Researcher: The surface this minibinder covers is a set of strands and their flanking loops on an SMI1/KNR4 family protein from Acidobacteriota.

The target sequence is: MLSDLLENKMNDGSRHFVDLPEVVFFDELYDHTEELDGAQITEFITDGVVGMWLDFEFHEHEFSVTNQFGDYWFFVKDPECPDEILFEIIEHFRQLLD

The starting binder is: QELSEEEKKYYDSAFYTLLRLKKVRKHSEEYEENLLEFKKKFFDRVFGDNKNAEKVIKAIENNIDELIEYLDNSGGDEEAIRELLLKLAQ

Predicted starting complex, target first:
Amino acid sequence: MLSDLLENKMNDGSRHFVDLPEVVFFDELYDHTEELDGAQITEFITDGVVGMWLDFEFHEHEFSVTNQFGDYWFFVKDPECPDEILFEIIEHFRQLLD
Amino acid sequence: QELSEEEKKYYDSAFYTLLRLKKVRKHSEEYEENLLEFKKKFFDRVFGDNKNAEKVIKAIENNIDELIEYLDNSGGDEEAIRELLLKLAQ
Repeated sequence: MLSDLLENKMNDGSRHFVDLPEVVFFDELYDHTEELDGAQITEFITDGVVGMWLDFEFHEHEFSVTNQFGDYWFFVKDPECPDEILFEIIEHFRQLLD
Repeated sequence: QELSEEEKKYYDSAFYTLLRLKKVRKHSEEYEENLLEFKKKFFDRVFGDNKNAEKVIKAIENNIDELIEYLDNSGGDEEAIRELLLKLAQ
């Protein structure tokens, strides 16, 4: 497991906390998000080809995922979100890399 | 052209968006609108206080037909597209 959390603060105040390689199509990412216990998808936008933006809530925090430059970029709206919650998300989505 | 590292990022993202727009619009206007929507969300989040990045994404939004036609006529010349985007985003 890559243990390197990013602490990159975005211009809207959110935190870009991890990139995961885009090795699966976004419909599989969507389904995998639904399998995260306690997560609720709140928005999903797709270009119908390869591109997407996904918003979901988890432990009362708001997250976003979008694919850019060959990676899925993961954001959390509140940069003070505990790292433990971020690691739960990372561990869950790293299952797609297997 | 004298582009900063940040300018290179949003111009490269803009070029990639145009290539994808060309493919997506053949399938659906709704999907084209969705692509523009989430690209604007990405630009706002990543470059949001950069006025020039905002101008670039708006230049694409306002000139899609011209940009796609030019992409076709130029044979996908990346530098030529970047120069046109620079002009339209002024």

How do they meet?

Modeller: Every structure and binding outcome here comes from computation, not from measurement. The binder's first helix lies against the target's loop from Asp47 to Val50. Its second helix crosses the strands, placing Phe38 by the target's Ile45 and Trp53, Phe42 by Trp73, and Arg45 by Asp12. Each variant is compared with the parent sequence, the best design up to that point.

Researcher: Could Lys9Arg cost the binder some of its grip?

Modeller: No, the predicted grip stays about as before. Lys9, in the first helix, has no steady target contact, and arginine keeps its charge while only grazing the target's Phe69. The parent sequence stays.

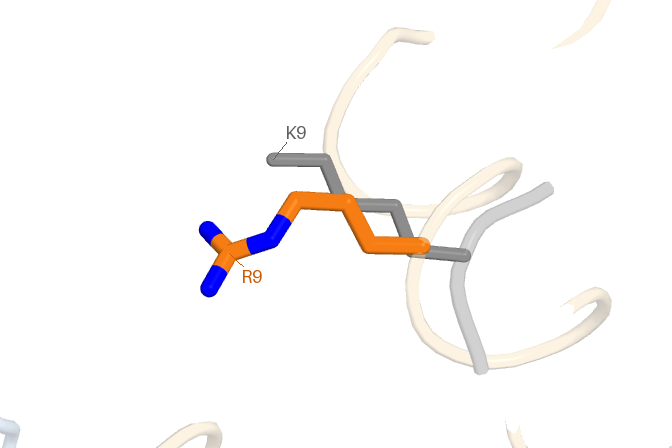
Lys9Arg is shown with the old side chain gray and the new one orange; target residues, blue in these close-ups, are too distant to appear. Each close-up shows one of several predicted models, with close polar atoms joined by dashes; only those that persist from model to model count as bonds in the text.

Researcher: Does Lys9Tyr+Val24Trp+Lys39Ser+Arg45Tyr make the binder stick better?

Modeller: No, predicted binding is far worse, with no reliable pose. In the parent sequence, Arg45 forms a salt bridge with the target's Asp12, hydrogen-bonds to Ser14 and Ser64, and lies against Met10, Trp53 and Phe75. Uncharged tyrosine cannot make that salt bridge. Serine may also be too short to reach the target's Gln68 as Lys39 does, so no single replacement can be blamed.

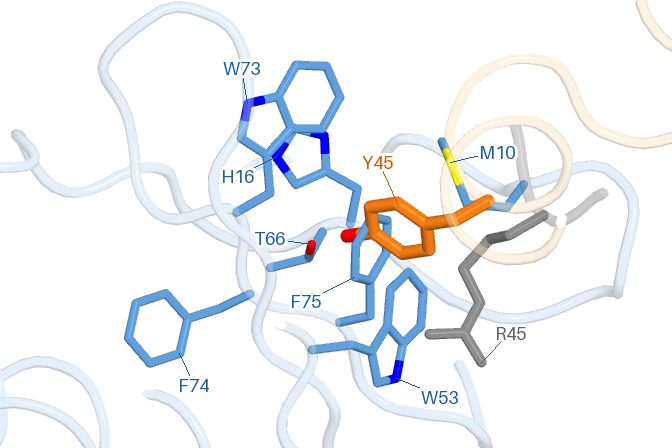
Arg45Tyr is overlaid on the parent sequence's pose, near target residues including Met10, Trp53, Trp73 and Phe75.

Researcher: What does Val24Tyr+Leu35Pro+Phe38Leu+Phe42Tyr do to binding?

Modeller: It greatly weakens predicted binding, leaving the binder's position uncertain. Proline at 35 could break the second helix, just ahead of the two phenylalanines that cover the target's strands. Tyrosine may also crowd the target's Asp47 and Val49, where Val24 rests. These possibilities cannot be separated.

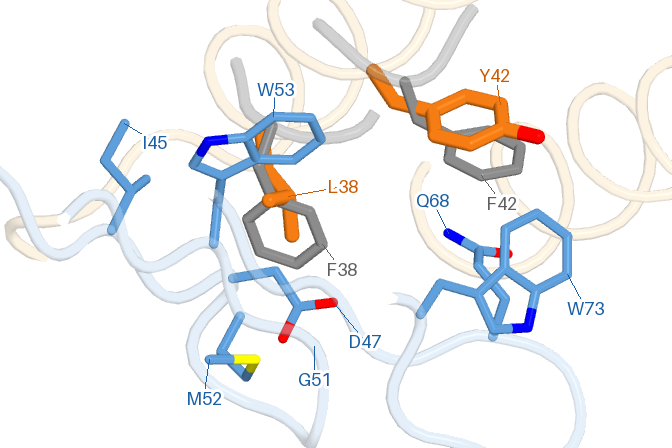
Phe38Leu and Phe42Tyr appear with target residues including Ile45, Met52, Trp53, Gln68 and Trp73.

Researcher: Does Ser13Asp+Asn34Tyr+Phe42Met+Asp49Glu disrupt association with the target?

Modeller: Yes, predicted association is badly disrupted, and no dependable pose emerges. Methionine removes the ring that Phe42 sets against the target's Thr66, Gln68 and Trp73. Tyrosine replaces Asn34, which hydrogen-bonds to the target's Thr46 backbone, and aspartate at 13 puts a charge near its Phe69. Any of these might contribute.

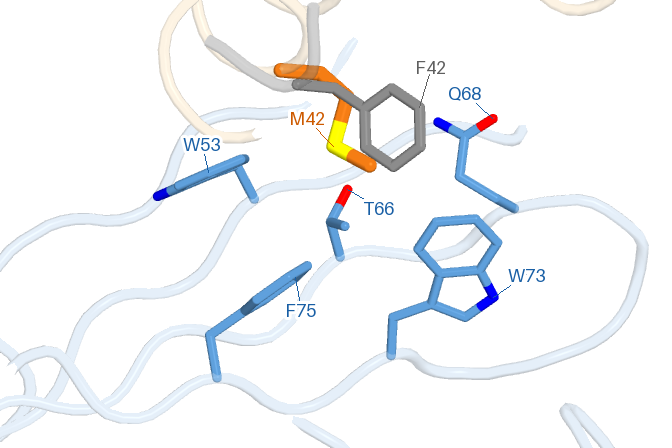
Phe42Met is drawn with the target's Trp53, Thr66, Gln68, Trp73 and Phe75.

Researcher: If Tyr16Glu+Arg20Leu+Phe38Ile were the only difference from the parent sequence, would binding remain the same?

Modeller: No, it is predicted to increase, and this variant becomes the parent sequence. Tyr16 has no steady contact, whereas Glu16 rests against the target's Phe69 and hydrogen-bonds to its backbone. Leu20 touches the target's Val50 as arginine does. Ile38 keeps the phenylalanine's contacts except Asp47, so a ring seems unnecessary there. The new hydrogen bond is a plausible help, but the credit belongs to the set.

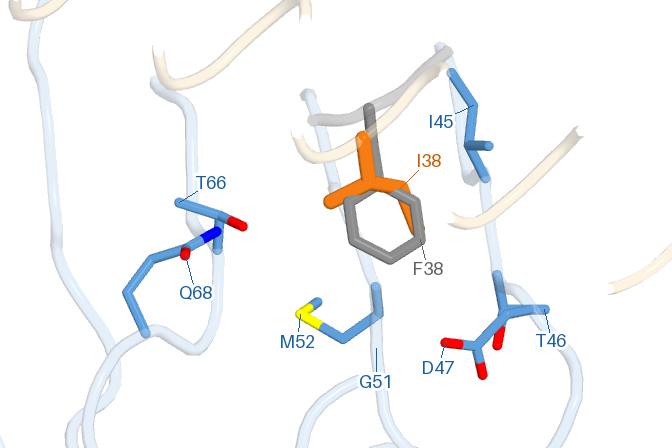
Phe38Ile is shown among target residues including Ile45, Thr46, Asp47, Gly51 and Met52.

Researcher: Would you classify binding with Ser13Ala as increased, decreased or unchanged?

Modeller: Increased, in the prediction, so Ala13 is carried forward. Both side chains touch the target's Phe69, but a methyl group may suit that ring better than a hydroxyl, and alanine favors a helix. The binder's Phe42 now reaches Phe69 too, although some contacts disappear, including Glu16's hydrogen bond.

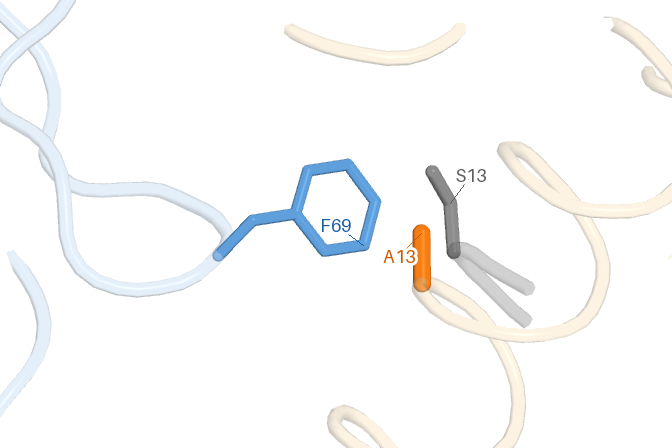
Ser13Ala is shown beside the target's Phe69.

Researcher: Could Ala13Pro+Arg45Glu+Gly48Ala loosen the binder's grip?

Modeller: Yes, the modelled grip loosens drastically, with no trustworthy pose. Glutamate at 45 would face the target's Asp12 with a like charge, and proline could distort the first helix. Gly48, in a binder loop, only brushes the target's Asn11. Repulsion and helix damage are both plausible, but neither is isolated.

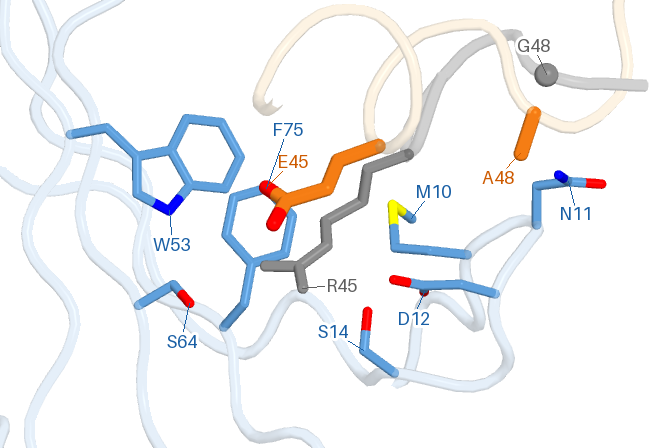
Arg45Glu and Gly48Ala are overlaid on the parent sequence's pose, near target residues including Asn11, Asp12, Ser14 and Ser64.

Researcher: Does Val46Gly help the binder stick?

Modeller: No, it makes predicted binding far worse. Valine lightly touches the target's Met10, Trp73 and Phe75, and glycine keeps only a faint contact with Met10. Such light contacts hardly explain so large a loss. Glycine may leave a hydrophobic gap or loosen the helix right beside the binder's Arg45.

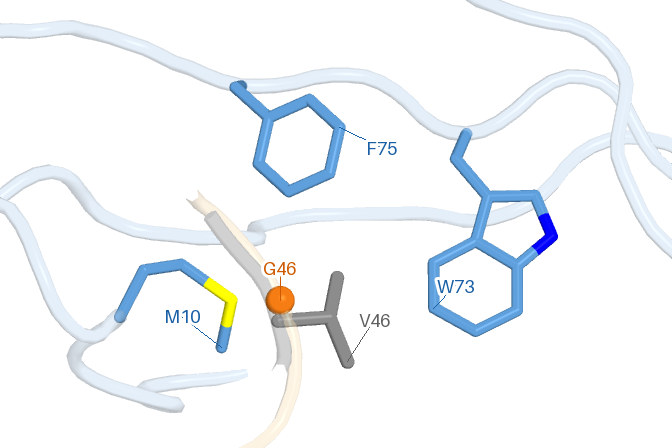
Val46Gly is drawn with the target's Met10, Trp73 and Phe75.

Researcher: What effect does Asp49Asn have?

Modeller: Nothing notable; predicted binding holds steady and the parent sequence stays. This binder loop residue trades a backbone hydrogen bond with the target's Asn11 for simple contact with it. The negative charge appears dispensable.

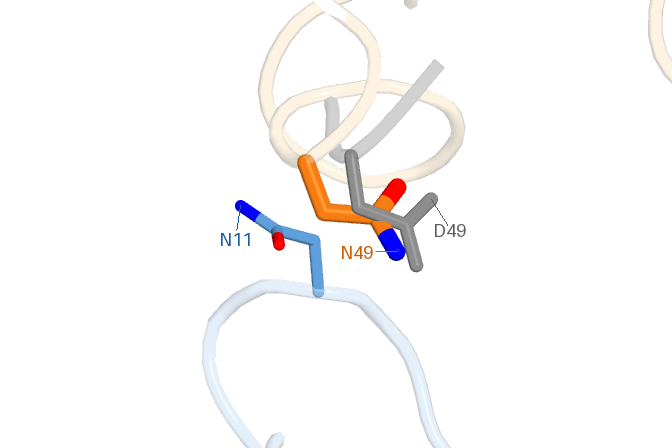
Asp49Asn is shown next to the target's Asn11.

Researcher: Does Leu20Met+Leu35Asp+Glu37Phe disrupt the association?

Modeller: Yes, severely in the prediction, and the pose shifts. Binder residue 20 leaves the target's Val50 for Phe69 and Trp73, while Ala13 and Phe42 lose Phe69. Phe37 keeps the contact with the target's Ile45 and removes a like charge near its Glu43. Asp35, however, puts a negative charge beside the target's Asp47, which may be costly despite a new backbone hydrogen bond.

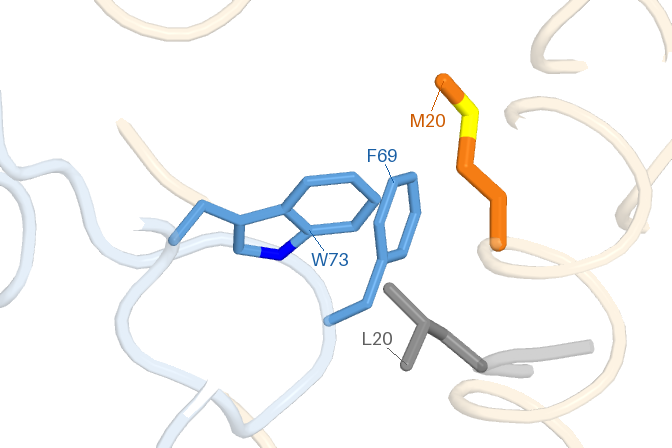
Leu20Met is shown with the target's Phe69 and Trp73, the old binder laid onto the new pose.

Researcher: With Asp12Ser+Leu20Lys+Tyr31Lys+Asn34Thr as the only difference, would binding stay the same?

Modeller: No, predicted binding rises greatly, and this becomes the parent sequence. Tyr31 lies against the target's Asp47 and Gly48, whereas Lys31 hydrogen-bonds to the Asp47 backbone and touches Val49. Thr34 gives up the target's Ile45 and a hydrogen bond, resting on Thr46 and Asp47. Ser12 and Lys20 keep the contacts with the target's Phe69 and Val50. Elsewhere, the binder's Glu16 hydrogen-bonds to Gln68 and the Phe69 backbone, and its Lys23 reaches Val50. A more positive binder may suit this acidic target, though no replacement is isolated.

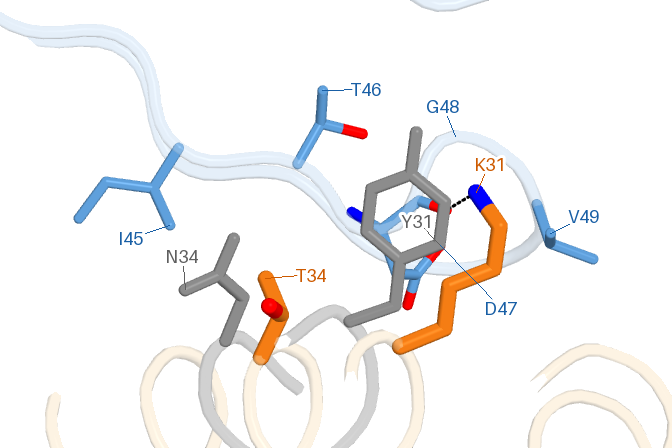
Tyr31Lys and Asn34Thr are drawn with the target's Ile45, Thr46, Asp47, Gly48 and Val49.

Researcher: How would you classify the effect of Val46Met?

Modeller: Predicted binding is essentially unchanged, so valine stays. Methionine keeps the contact with the target's Met10 and adds Trp73, while the binder's Asp49 loses Asn11. Taken with the glycine result, this suggests that the position needs a nonpolar side chain but gains little from extra length.

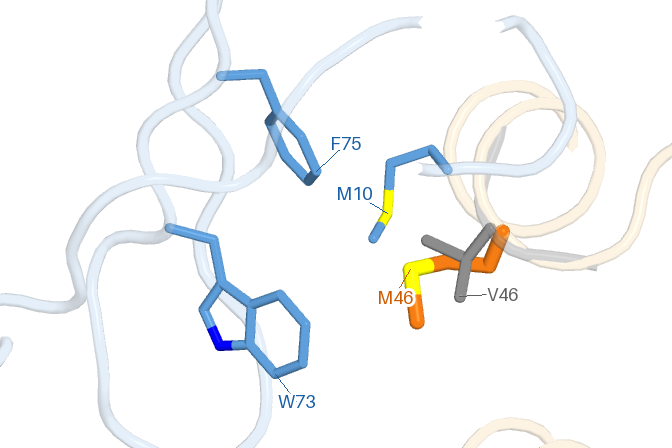
Val46Met appears with the target's Met10, Trp73 and Phe75.

Researcher: Could Glu16Phe+Lys20Arg+Thr34Asp cost the binder some grip?

Modeller: Yes, the predicted grip loosens. Phe16 still touches the target's Phe69 but cannot make glutamate's hydrogen bonds. Arg20 keeps the target's Val50 and adds a bond to the Asn67 backbone, while Asp34 brings a like charge against Asp47. The binder's Lys23 and Val24 lose the loop around Val49, and new contacts from its Glu6 and Lys9 apparently do not compensate.

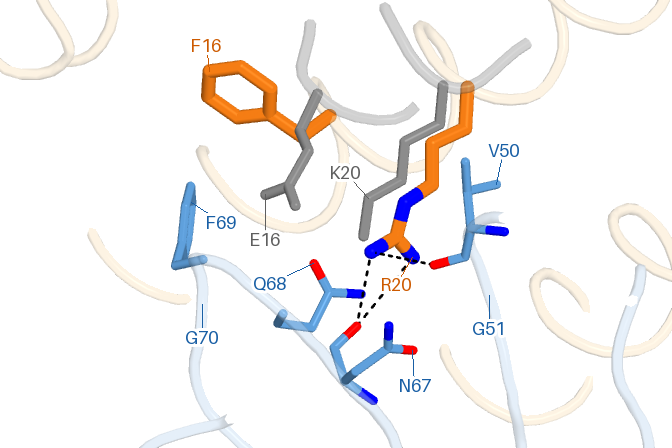
Lys20Arg and Glu16Phe are shown with target residues including Val50, Asn67, Gln68 and Phe69.

Researcher: Does Glu16Gln make the binder stick better?

Modeller: No, predicted binding is worse. Glutamine is nearly the same size and still touches the target's Phe69, but the hydrogen bonds to Gln68 and the Phe69 backbone are gone. The binder's Lys39 also loses its bond to the Asn67 backbone. I infer that a carboxylate, the stronger acceptor, suits this loop better than an amide.

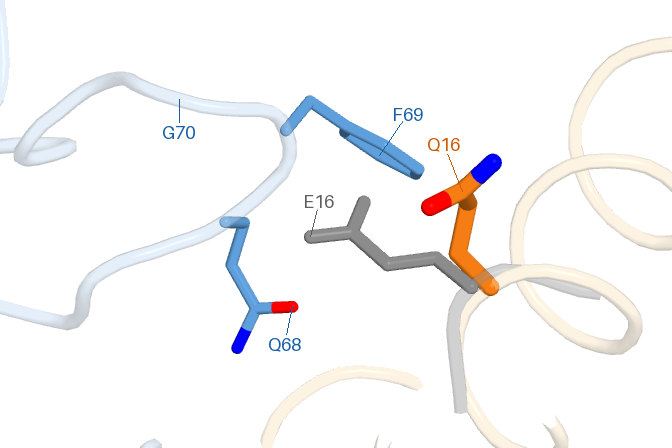
Glu16Gln is drawn with the target's Gln68, Phe69 and Gly70.

Researcher: What does Asp49Lys do to binding?

Modeller: Very little in the prediction, so aspartate stays. Lysine keeps both the contact and the backbone hydrogen bond with the target's Asn11. With acidic, neutral and basic residues faring alike, charge seems unimportant here.

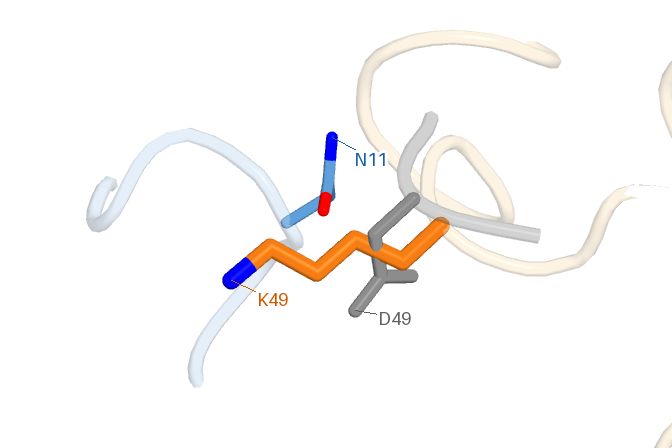
Asp49Lys is shown beside the target's Asn11.

Researcher: Does Lys9Leu disrupt association?

Modeller: No, predicted association is about the same, and the parent sequence stays. Leucine rests against the target's Phe69, which lysine only skims. That added contact at the edge of the interface seems to be worth little.

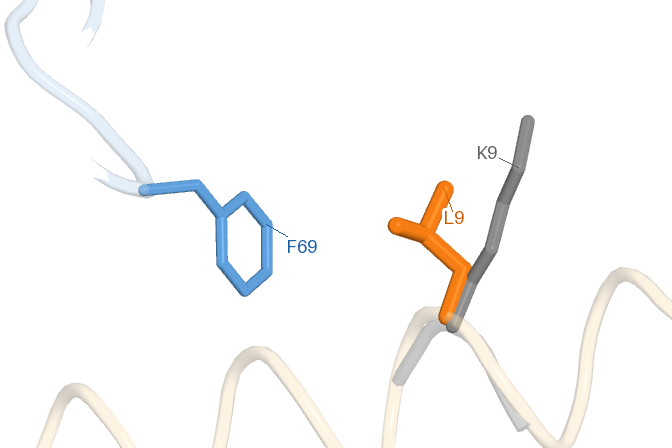
Lys9Leu is shown beside the target's Phe69.

Researcher: Which design comes out best overall?

Modeller: The one carrying Asp12Ser+Ser13Ala+Tyr16Glu+Arg20Lys+Tyr31Lys+Asn34Thr+Phe38Ile relative to the start. Its predicted binding is far better, and its modelled interface is confident.

Its sequence is: QELSEEEKKYYSAAFETLLKLKKVRKHSEEKEETLLEIKKKFFDRVFGDNKNAEKVIKAIENNIDELIEYLDNSGGDEEAIRELLLKLAQ

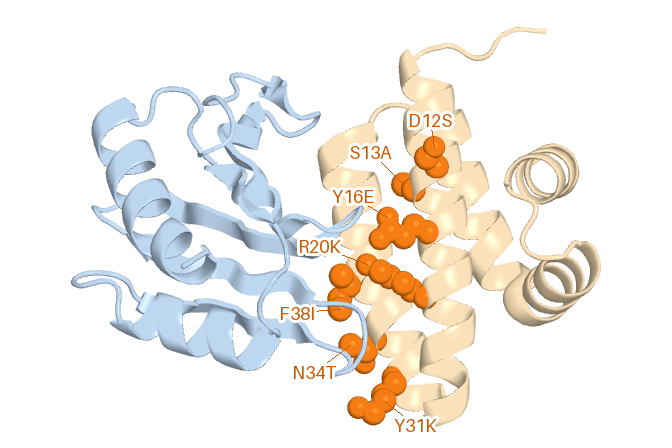
The whole final complex shows the target in pale blue and the binder in pale orange, with side chains that differ from the start as orange spheres.

Researcher: What does this target want from a binder?

Modeller: The predictions favor a second helix with nonpolar side chains over the target's strands: Ile38 by Ile45 and Met52, Phe42 by Trp73, and valine or methionine at 46 by Met10. They also favor keeping Arg45, which spans the target's Trp53 and Phe75 and pairs with Asp12, although it and Phe42 are only replaced alongside other residues.

In the first helix, they favor alanine over serine at 13, and glutamate at 16 to accept hydrogen bonds from the target's Gln68 and Phe69. Along the target's loop from Asp47 to Val50, they favor Lys20, Lys31 and Thr34, supported as a group with the binder's Ser12. Binder positions 9 and 49 tolerate the replacements tried singly.

The clearest things to avoid are glycine at 46 and glutamine at 16. On the less direct evidence of combined replacements, the predictions also disfavor prolines within the helices, bulky rings at 24, and acidic side chains facing the target's Asp12 or Asp47.